# Editing a nanobody against a hemerythrin-like protein

The target is a hemerythrin-like domain-containing protein from Flavihumibacter. Its modelled binding site is a helical surface with an adjoining loop.

Target sequence: MQRAEALQPLSRQHKAALMTCLLVRKGVSRQAPIATIVDFIRKSWEQDIAPHMAAEENVLLPLLNSHPKGKAFAATILRDHDLIRTSITHLPMDGTNYRLLGDIADMLEQHIRYEERIVFQEMQAFIPADTLNKLHITESSTAPVCNTYPVHFWE

Starting nanobody (VHH): QVQLQESGGGLVQAGGSLRLSCAVSGSIYGILYMGWYRQAPGKQREFVASIIGGNLINYRDSVKGRFTISRDNAKNTVYLQMNSLKPEDTAVYYCNADVKQNPTTSRSYDYWGQGTQVTVSS

This is the structural model for those sequences.
């Protein structure tokens, strides 16, 4: 099934977020300075990921909750968002380690793939196309942090 | 309203152990974050340990291996088991929690306890 036009903005943001996850994991594997990886995660959160999750919570989740088949998807998405948001916003200044950073990248990647492979596929089947096309997802014109971050700690 | 109640502080000799507890009460749907911080006189408050969800645990490097954080979800309580205590661990210990009051929104609120004194004598 082709990705519905109304969902394509979210899928584009997912591609950038998957790149962010990849770069964090490369930084962990190369044992790049933890402070640099943390700064990269925080900037990616503020500019890219937090607005993306807000759009899903404000626009996508109400639509899912309006359908019986969508309620469990909406609950799982919000639970994943709560965990990811809390993990990033509570990164400590002292005691952050590579395992925690890798876990954050893994949680975010698993969540994105759940949305793409399961939620978006299923909701396109049970939500009428006319209803989906009423979604309005705002996209930033600013390039994602994974494309602009000046310290290439992953190389 | 949400309240955090710490207990378990006190005076202990170096090498000894203490167990701190922090109970969270009030209008709670869920607790997203529970953490322990400490502040010695004349110093800034510093992170000690945290637990996110049920299983994402982190420690300040200087306490790793000596301190263990855990939580009891049924009691909305977080614990800090402190072993092999050193005079440098002397501080007021504060509990911190990020609490969600509504299951259908992302809104959560940050709360602090009043603190409990831990004094480690040499």
């Amino acid at each position: 099934m082709q990705r519905a036009e109304a969902l394509q903005p979210l899928s584009r943001q997912h591609k950038a977020a998957l790149m962010t996850c990849l770069l964090v994991r490369k930084g962990v594997s190369r044992q790049a300075p933890i402070a640099t990886i943390v700064d990269f995660i925080r900037k990616s959160w503020e500019q890219d990921i937090a607005p993306h999750m807000a759009a899903e919570e404000n626009v996508l989740l109400p639509l899912l909750n309006s359908h019986p088949k969508g309620k469990a998807f909406a609950a799982t998405i919000l639970r994943d968002h709560d965990l990811i948001r809390t993990s990033i916003t509570h990164l400590p200044m002292d005691g952050t380690n590579y395992r925690l950073l890798g876990d954050i990248a893994d949680m975010l990647e698993q969540h994105i793939r759940y949305e793409e492979r399961i939620v978006f596929q299923e909701m396109q089947a049970f939500i009428p196309a006319d209803t989906l096309n009423k979604l309005h997802i705002t996209e930033s014109s600013t390039a994602p942090v994974c494309n602009t971050y000046p310290v290439h700690f992953w190389e | 309203q949400v309240q955090l109640q710490e207990s378990g502080g006190g005076l202990v000799q170096a090498g000894g152990s203490l167990r701190l507890s922090c109970a969270v009460s009030g209008s709670i749907y869920g607790i997203l974050y529970m953490g322990w911080y400490r502040q010695a006189p004349g110093k800034q408050r510093e992170f000690v340990a945290s637990i996110i969800g049920g299983n994402l645990i982190n420690y300040r490097d200087s306490v790793k291996g000596r301190f263990t954080i855990s939580r009891d979800n049924a009691k909305n309580t977080v614990y800090l088991q402190m072993n092999s205590l050193k005079p440098e661990d002397t501080a007021v210990y504060y509990c911190n929690a990020d609490v969600k009051q509504n299951p259908t929104t992302s809104r959560s609120y940050d709360y602090w306890g009043q603190g409990t004194q831990v004094t480690v004598s040499s």

Numbering is sequential along each chain, not by an antibody scheme. All structures and binding outcomes here are predictions, with no affinity measurements behind them.

Initially, binder Leu32, Tyr33 and Ile52 gather around target Thr86, binder Tyr33 and Asp98 lie against target His90, and binder Leu56 covers target Leu83, Asp103 and Met107. Binder Phe47, Asn58 and Arg60 meet the target loop from Pro92 to Asn97. From CDR3, Lys100 forms a salt bridge with target Asp82, and Ser106 hydrogen-bonds to target Glu57. Each mutant is built on and compared with the baseline, the best design so far.

## 1. N58S and R107P

The call for N58S with R107P is that predicted binding is down. In CDR2, Asn58 hydrogen-bonds to target Asn97 and the Gly95 backbone and rests against Leu100, whereas the shorter serine only grazes this region. Position 107 in CDR3 has no stable contact either way. Lost hydrogen bonds or a constrained CDR3 could be responsible, and the baseline stands.

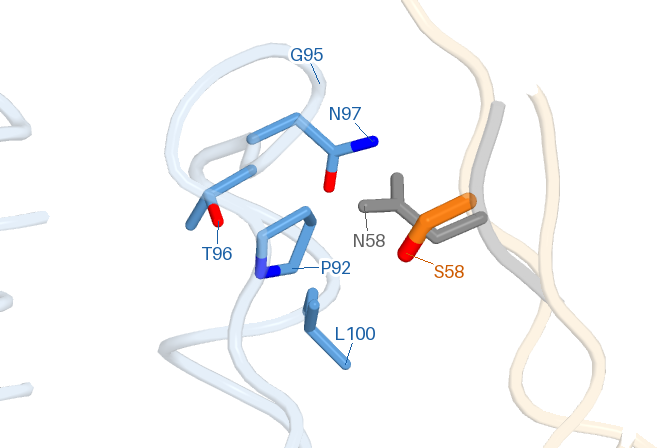
N58S near target Gly95, Asn97 and Leu100, with the old side chain gray, the new one orange and target residues blue. Each close-up shows one of several predicted models, with close polar atoms joined by dashes; some don't hold up in repeat predictions, and the text doesn't count them.

## 2. G53N

For G53N, the computed verdict is detrimental. Gly53 in CDR2 has no persistent contact, while asparagine reaches target Leu83. A polar amide may be a poor partner for leucine, or the loop may need glycine's backbone freedom. Glycine stays.

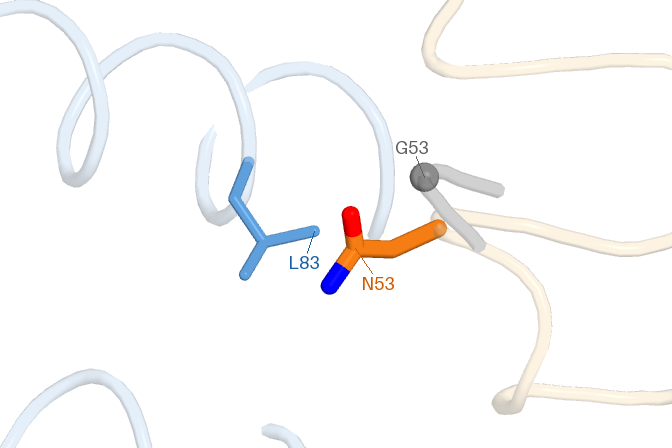
G53N beside target Leu83.

## 3. K100Y and T104I

With K100Y and T104I in CDR3, the predicted outcome is a steep decline in binding. Tyrosine cannot reproduce the lysine's salt bridge to target Asp82, while Thr104 only brushes target Leu78 to begin with. The missing charge is a plausible cause, but the mutant cannot be placed reliably and the edits are not separated. Both are dropped.

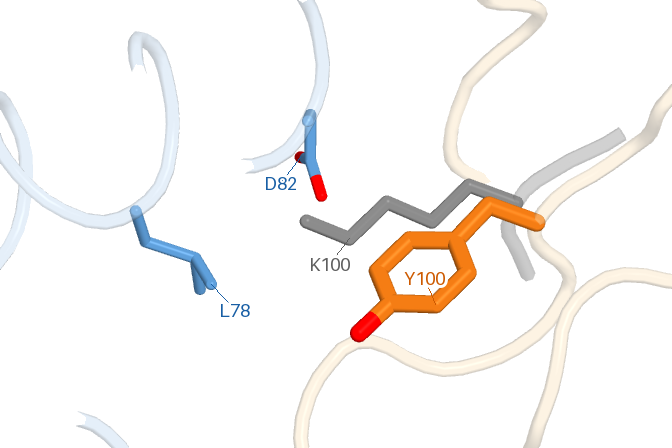
K100Y, overlaid on the baseline pose, with target Leu78 and Asp82.

## 4. N58S and Y109E

Modelling N58S with Y109E suggests better binding. Ser58 again gives up the hydrogen bonds to the target loop, and neither residue at CDR3 position 109 holds a contact, so the contacts do not explain the gain. The contrast with mutant 1 suggests that the accompanying edit matters, though N58S is not isolated. Both edits enter the baseline.

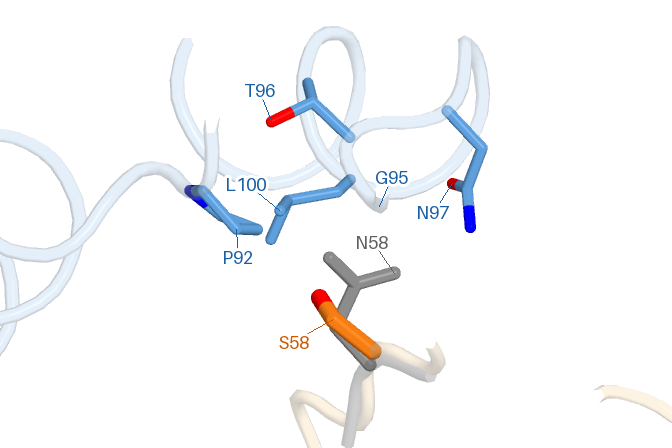
N58S with target Pro92, Gly95, Asn97 and Leu100.

## 5. T104P

T104P is expected to leave the nanobody less able to bind. Its light touch on target Leu78 disappears, as does the hydrogen bond from binder Ser106 to target Glu57, although binder Arg60 gains packing against target Asp94. Proline restricts the backbone and may reshape this part of CDR3. Threonine is retained.

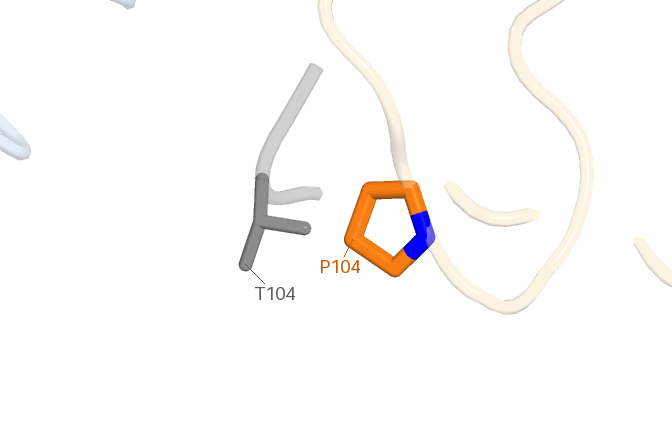
T104P, with the old binder overlaid on the new pose and no target residue close enough to draw.

## 6. T104V

For T104V, predicted binding is sharply down. Valine loses the glancing contact with target Leu78, and binder Lys100 stops packing against target Asp82, while binder Asp98 gains a hydrogen bond to target His90. Valine is nearly threonine's shape, so the hydroxyl may help organize CDR3. The edit is discarded.

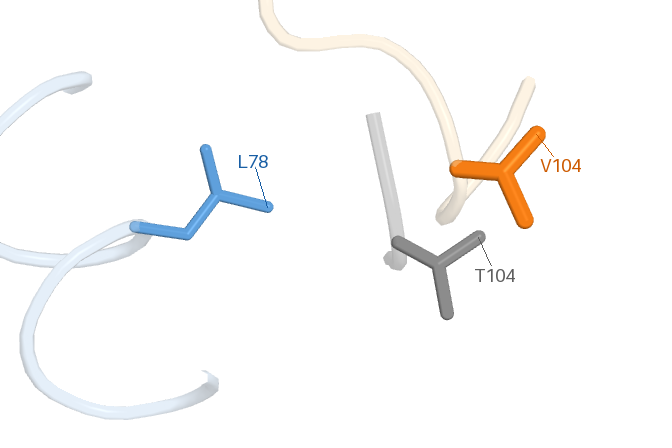
T104V near target Leu78.

## 7. S106R

The computed verdict on S106R is strongly detrimental. Arginine replaces serine's hydrogen bond to target Glu57 with packing and a salt bridge, which looks attractive locally. Elsewhere, binder Arg60 and Asp98 gain contacts, but Lys100 loses its packing against target Asp82. Accommodating the long side chain may disturb CDR3, though the contacts hardly explain so large a loss. Serine stays.

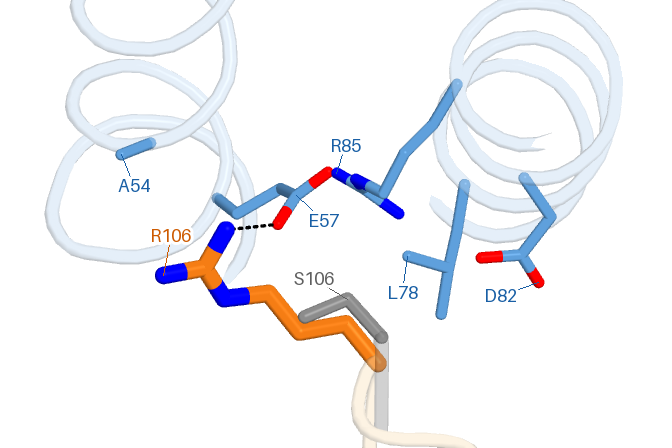
S106R among target Glu57, Leu78, Asp82 and Arg85.

## 8. Y29F and R107T

Making Y29F and R107T brings a large decline in predicted binding. The first removes a hydroxyl from CDR1, the second a positive charge from CDR3. Neither position engages the target steadily before or after, so direct contacts offer no explanation. Neither edit is kept.

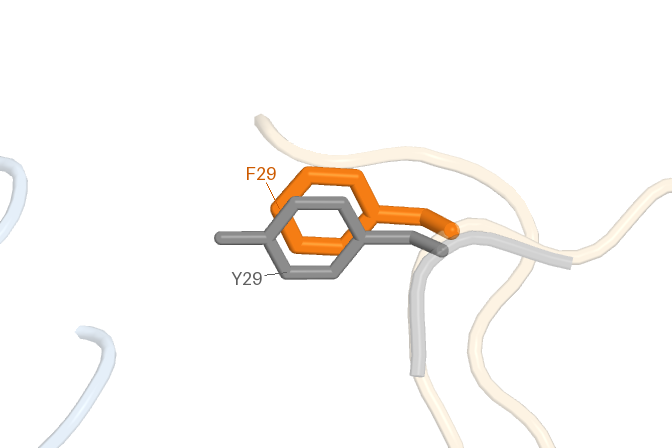
Y29F, with no target residue near enough to show.

## 9. D98K

Modelling D98K points to better binding. At the base of CDR3, both aspartate and lysine lie against target His90, so the partner is unchanged while the charge reverses. A positive residue may better suit a site carrying Asp82, Asp94 and Asp103, although no new salt bridge appears. Lys98 joins the baseline.

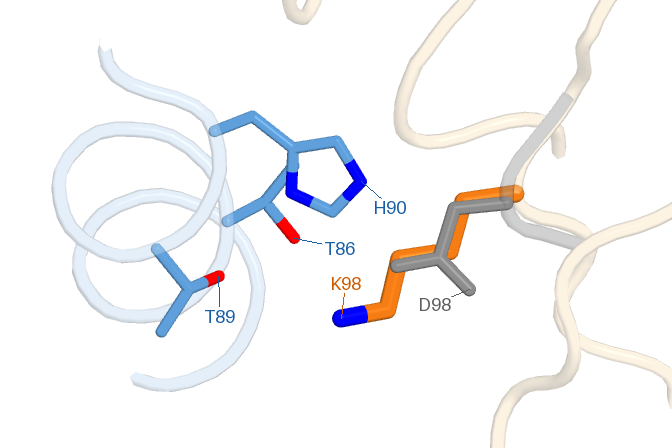
D98K with target Thr86, Thr89 and His90.

## 10. L32T and T104I

The L32T and T104I mutant is expected to bind less well. In CDR1, Thr32 keeps leucine's contacts with target Asp82 and Thr86, adds Leu83 and hydrogen-bonds to Asp82. Binder Ile104 loses touch with target Leu78.

Binder Ser106 and Ser108 gain backbone hydrogen bonds to target Arg85 and Asp82, respectively. However, binder Lys100 loses both its salt bridge and its packing with Asp82, binder Ile52 leaves target Thr86, and binder Arg107 approaches the similarly charged Arg85. These costs may outweigh the added hydrogen bonds. The baseline is unchanged.

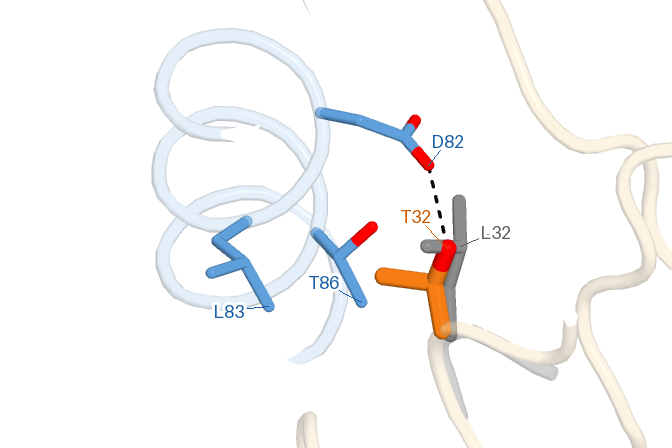
L32T against target Asp82, Leu83 and Thr86.

## 11. Y33R and S58E

The call for Y33R with S58E is that predicted binding falls steeply. In the baseline, Tyr33 of CDR1 rests on target Thr86 and His90, and Ser58 skims the target loop. The mutant has no dependable pose. Losing the aromatic ring could hurt, as could placing an acid near the loop bearing Asp94. Both edits are dropped.

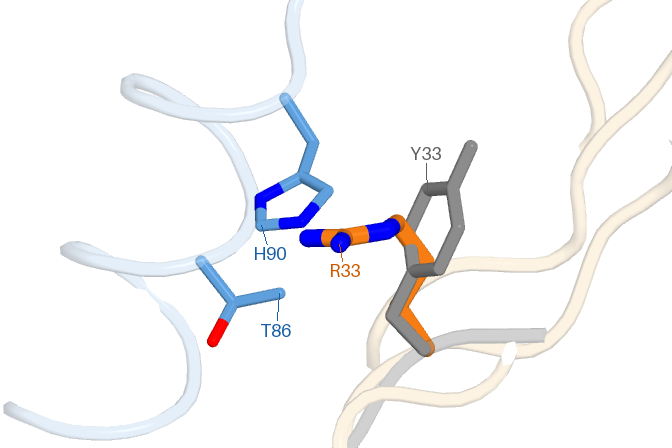
Y33R, overlaid on the baseline pose, with target Thr86 and His90.

## 12. Y33R and L56M

For Y33R with L56M, the computed verdict is severely detrimental. Besides removing the ring, this puts flexible methionine in place of the branched CDR2 leucine lying on target Asp103 and Met107. Again no reliable pose emerges. Suspicion falls on the shared Y33R, but it is not tested alone. The baseline stands.

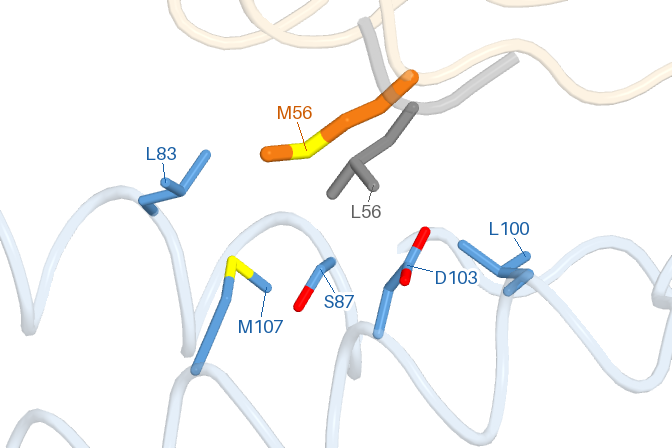
L56M, overlaid on the baseline pose, near target Leu100, Asp103 and Met107.

## 13. S108P

With S108P in CDR3, the predicted outcome is a decline in binding. Serine has no lasting contact, whereas proline meets target Asp82. Meanwhile binder Ile52 loses its packing on target Thr86, so the new contact may come at the expense of fit elsewhere. Serine is retained.

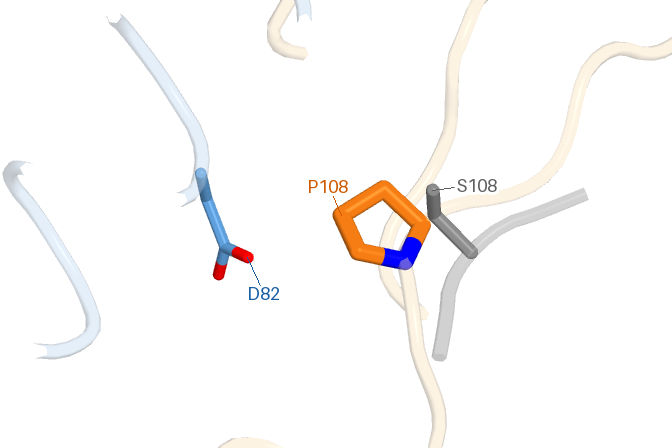
S108P beside target Asp82.

## 14. Y59I and P103M

Modelling Y59I with P103M suggests improved binding. In CDR2, Tyr59 grazes target Asp94 and Gly95, and isoleucine only Gly95. In CDR3, proline and methionine alike just brush target Leu78. Binder Ser58 now settles against target Pro92, while binder Lys100 loses packing with target Asp82 but keeps the salt bridge. The gain may reflect a subtle reseating and cannot be assigned to either edit. Both are carried forward.

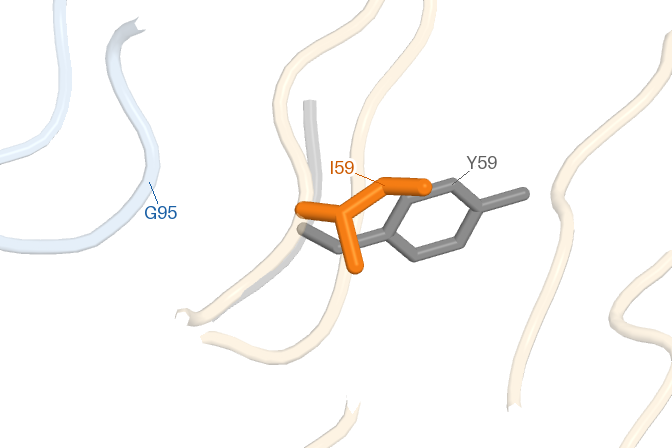
Y59I near target Gly95.

## 15. L32V and Y33N

L32V with Y33N is expected to leave the nanobody far less able to bind. Baseline Leu32 covers target Asp82 and Thr86, and Tyr33 meets target His90. Shrinking both probably strips packing surface from CDR1, though the mutant's placement is too uncertain to show this. Neither edit is kept.

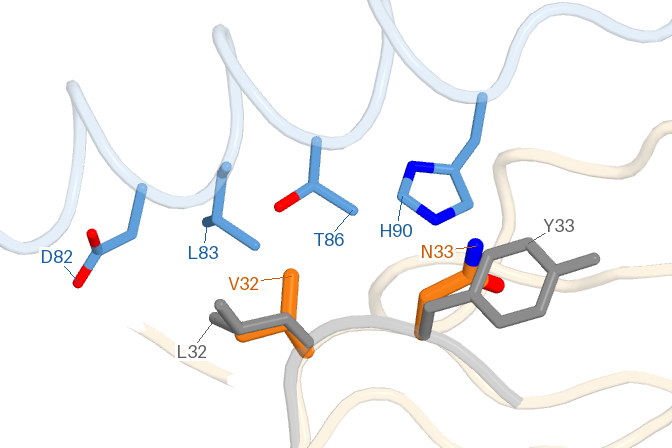
L32V and Y33N, overlaid on the baseline pose, with target Asp82, Thr86 and His90.

## 16. L32G and T104K

For L32G with T104K, predicted binding is far down. Glycine removes the side chain that meets target Asp82 and Thr86, while lysine puts a charge where threonine skims target Leu78. Either could be costly, and there is no trustworthy pose to consult. Both edits are discarded.

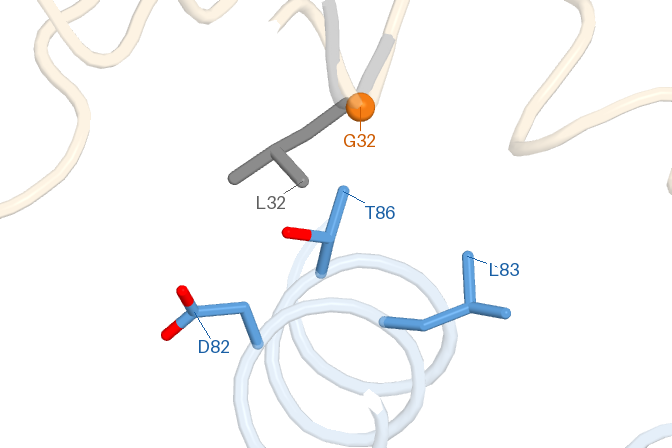
L32G, overlaid on the baseline pose, with target Asp82, Leu83 and Thr86.

## What this target wants from a binder

The best design is mutant 14, carrying N58S, Y59I, D98K, P103M and Y109E. It is predicted to bind far better than the start, with a confidently modelled interface.

Final sequence: QVQLQESGGGLVQAGGSLRLSCAVSGSIYGILYMGWYRQAPGKQREFVASIIGGNLISIRDSVKGRFTISRDNAKNTVYLQMNSLKPEDTAVYYCNAKVKQNMTTSRSEDYWGQGTQVTVSS

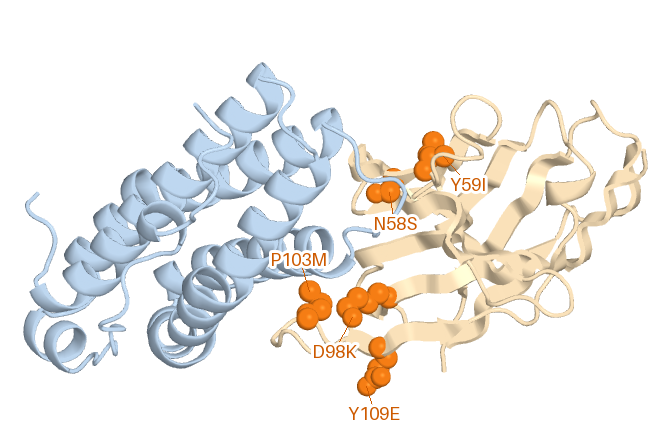
The final complex, with the target pale blue, the binder pale orange and side chains that differ from the start as orange spheres.

Against the helices, the predictions favor substantial nonpolar or aromatic side chains: binder Leu32 on target Asp82 and Thr86, Tyr33 on His90, Ile52 on Thr86 and Ser87, and Leu56 on Leu100, Asp103 and Met107. They also favor two binder lysines, Lys98 against target His90 and Lys100 paired with target Asp82.

At the loop, binder Phe47 and the small Ser58 meet target Pro92, and binder Arg60 forms a salt bridge with target Asp94. Binder Asp61 adds packing and a backbone hydrogen bond to Asp94 despite their like charges.

Within the binder, the predictions favor keeping Gly53, Thr104 and Ser106. They disfavor the mutants that shrink Leu32, replace Tyr33 or add proline to CDR3, although much of that evidence comes from paired edits. An extra contact is a poor guide on its own, since several mutants gain one and are still predicted to bind less well.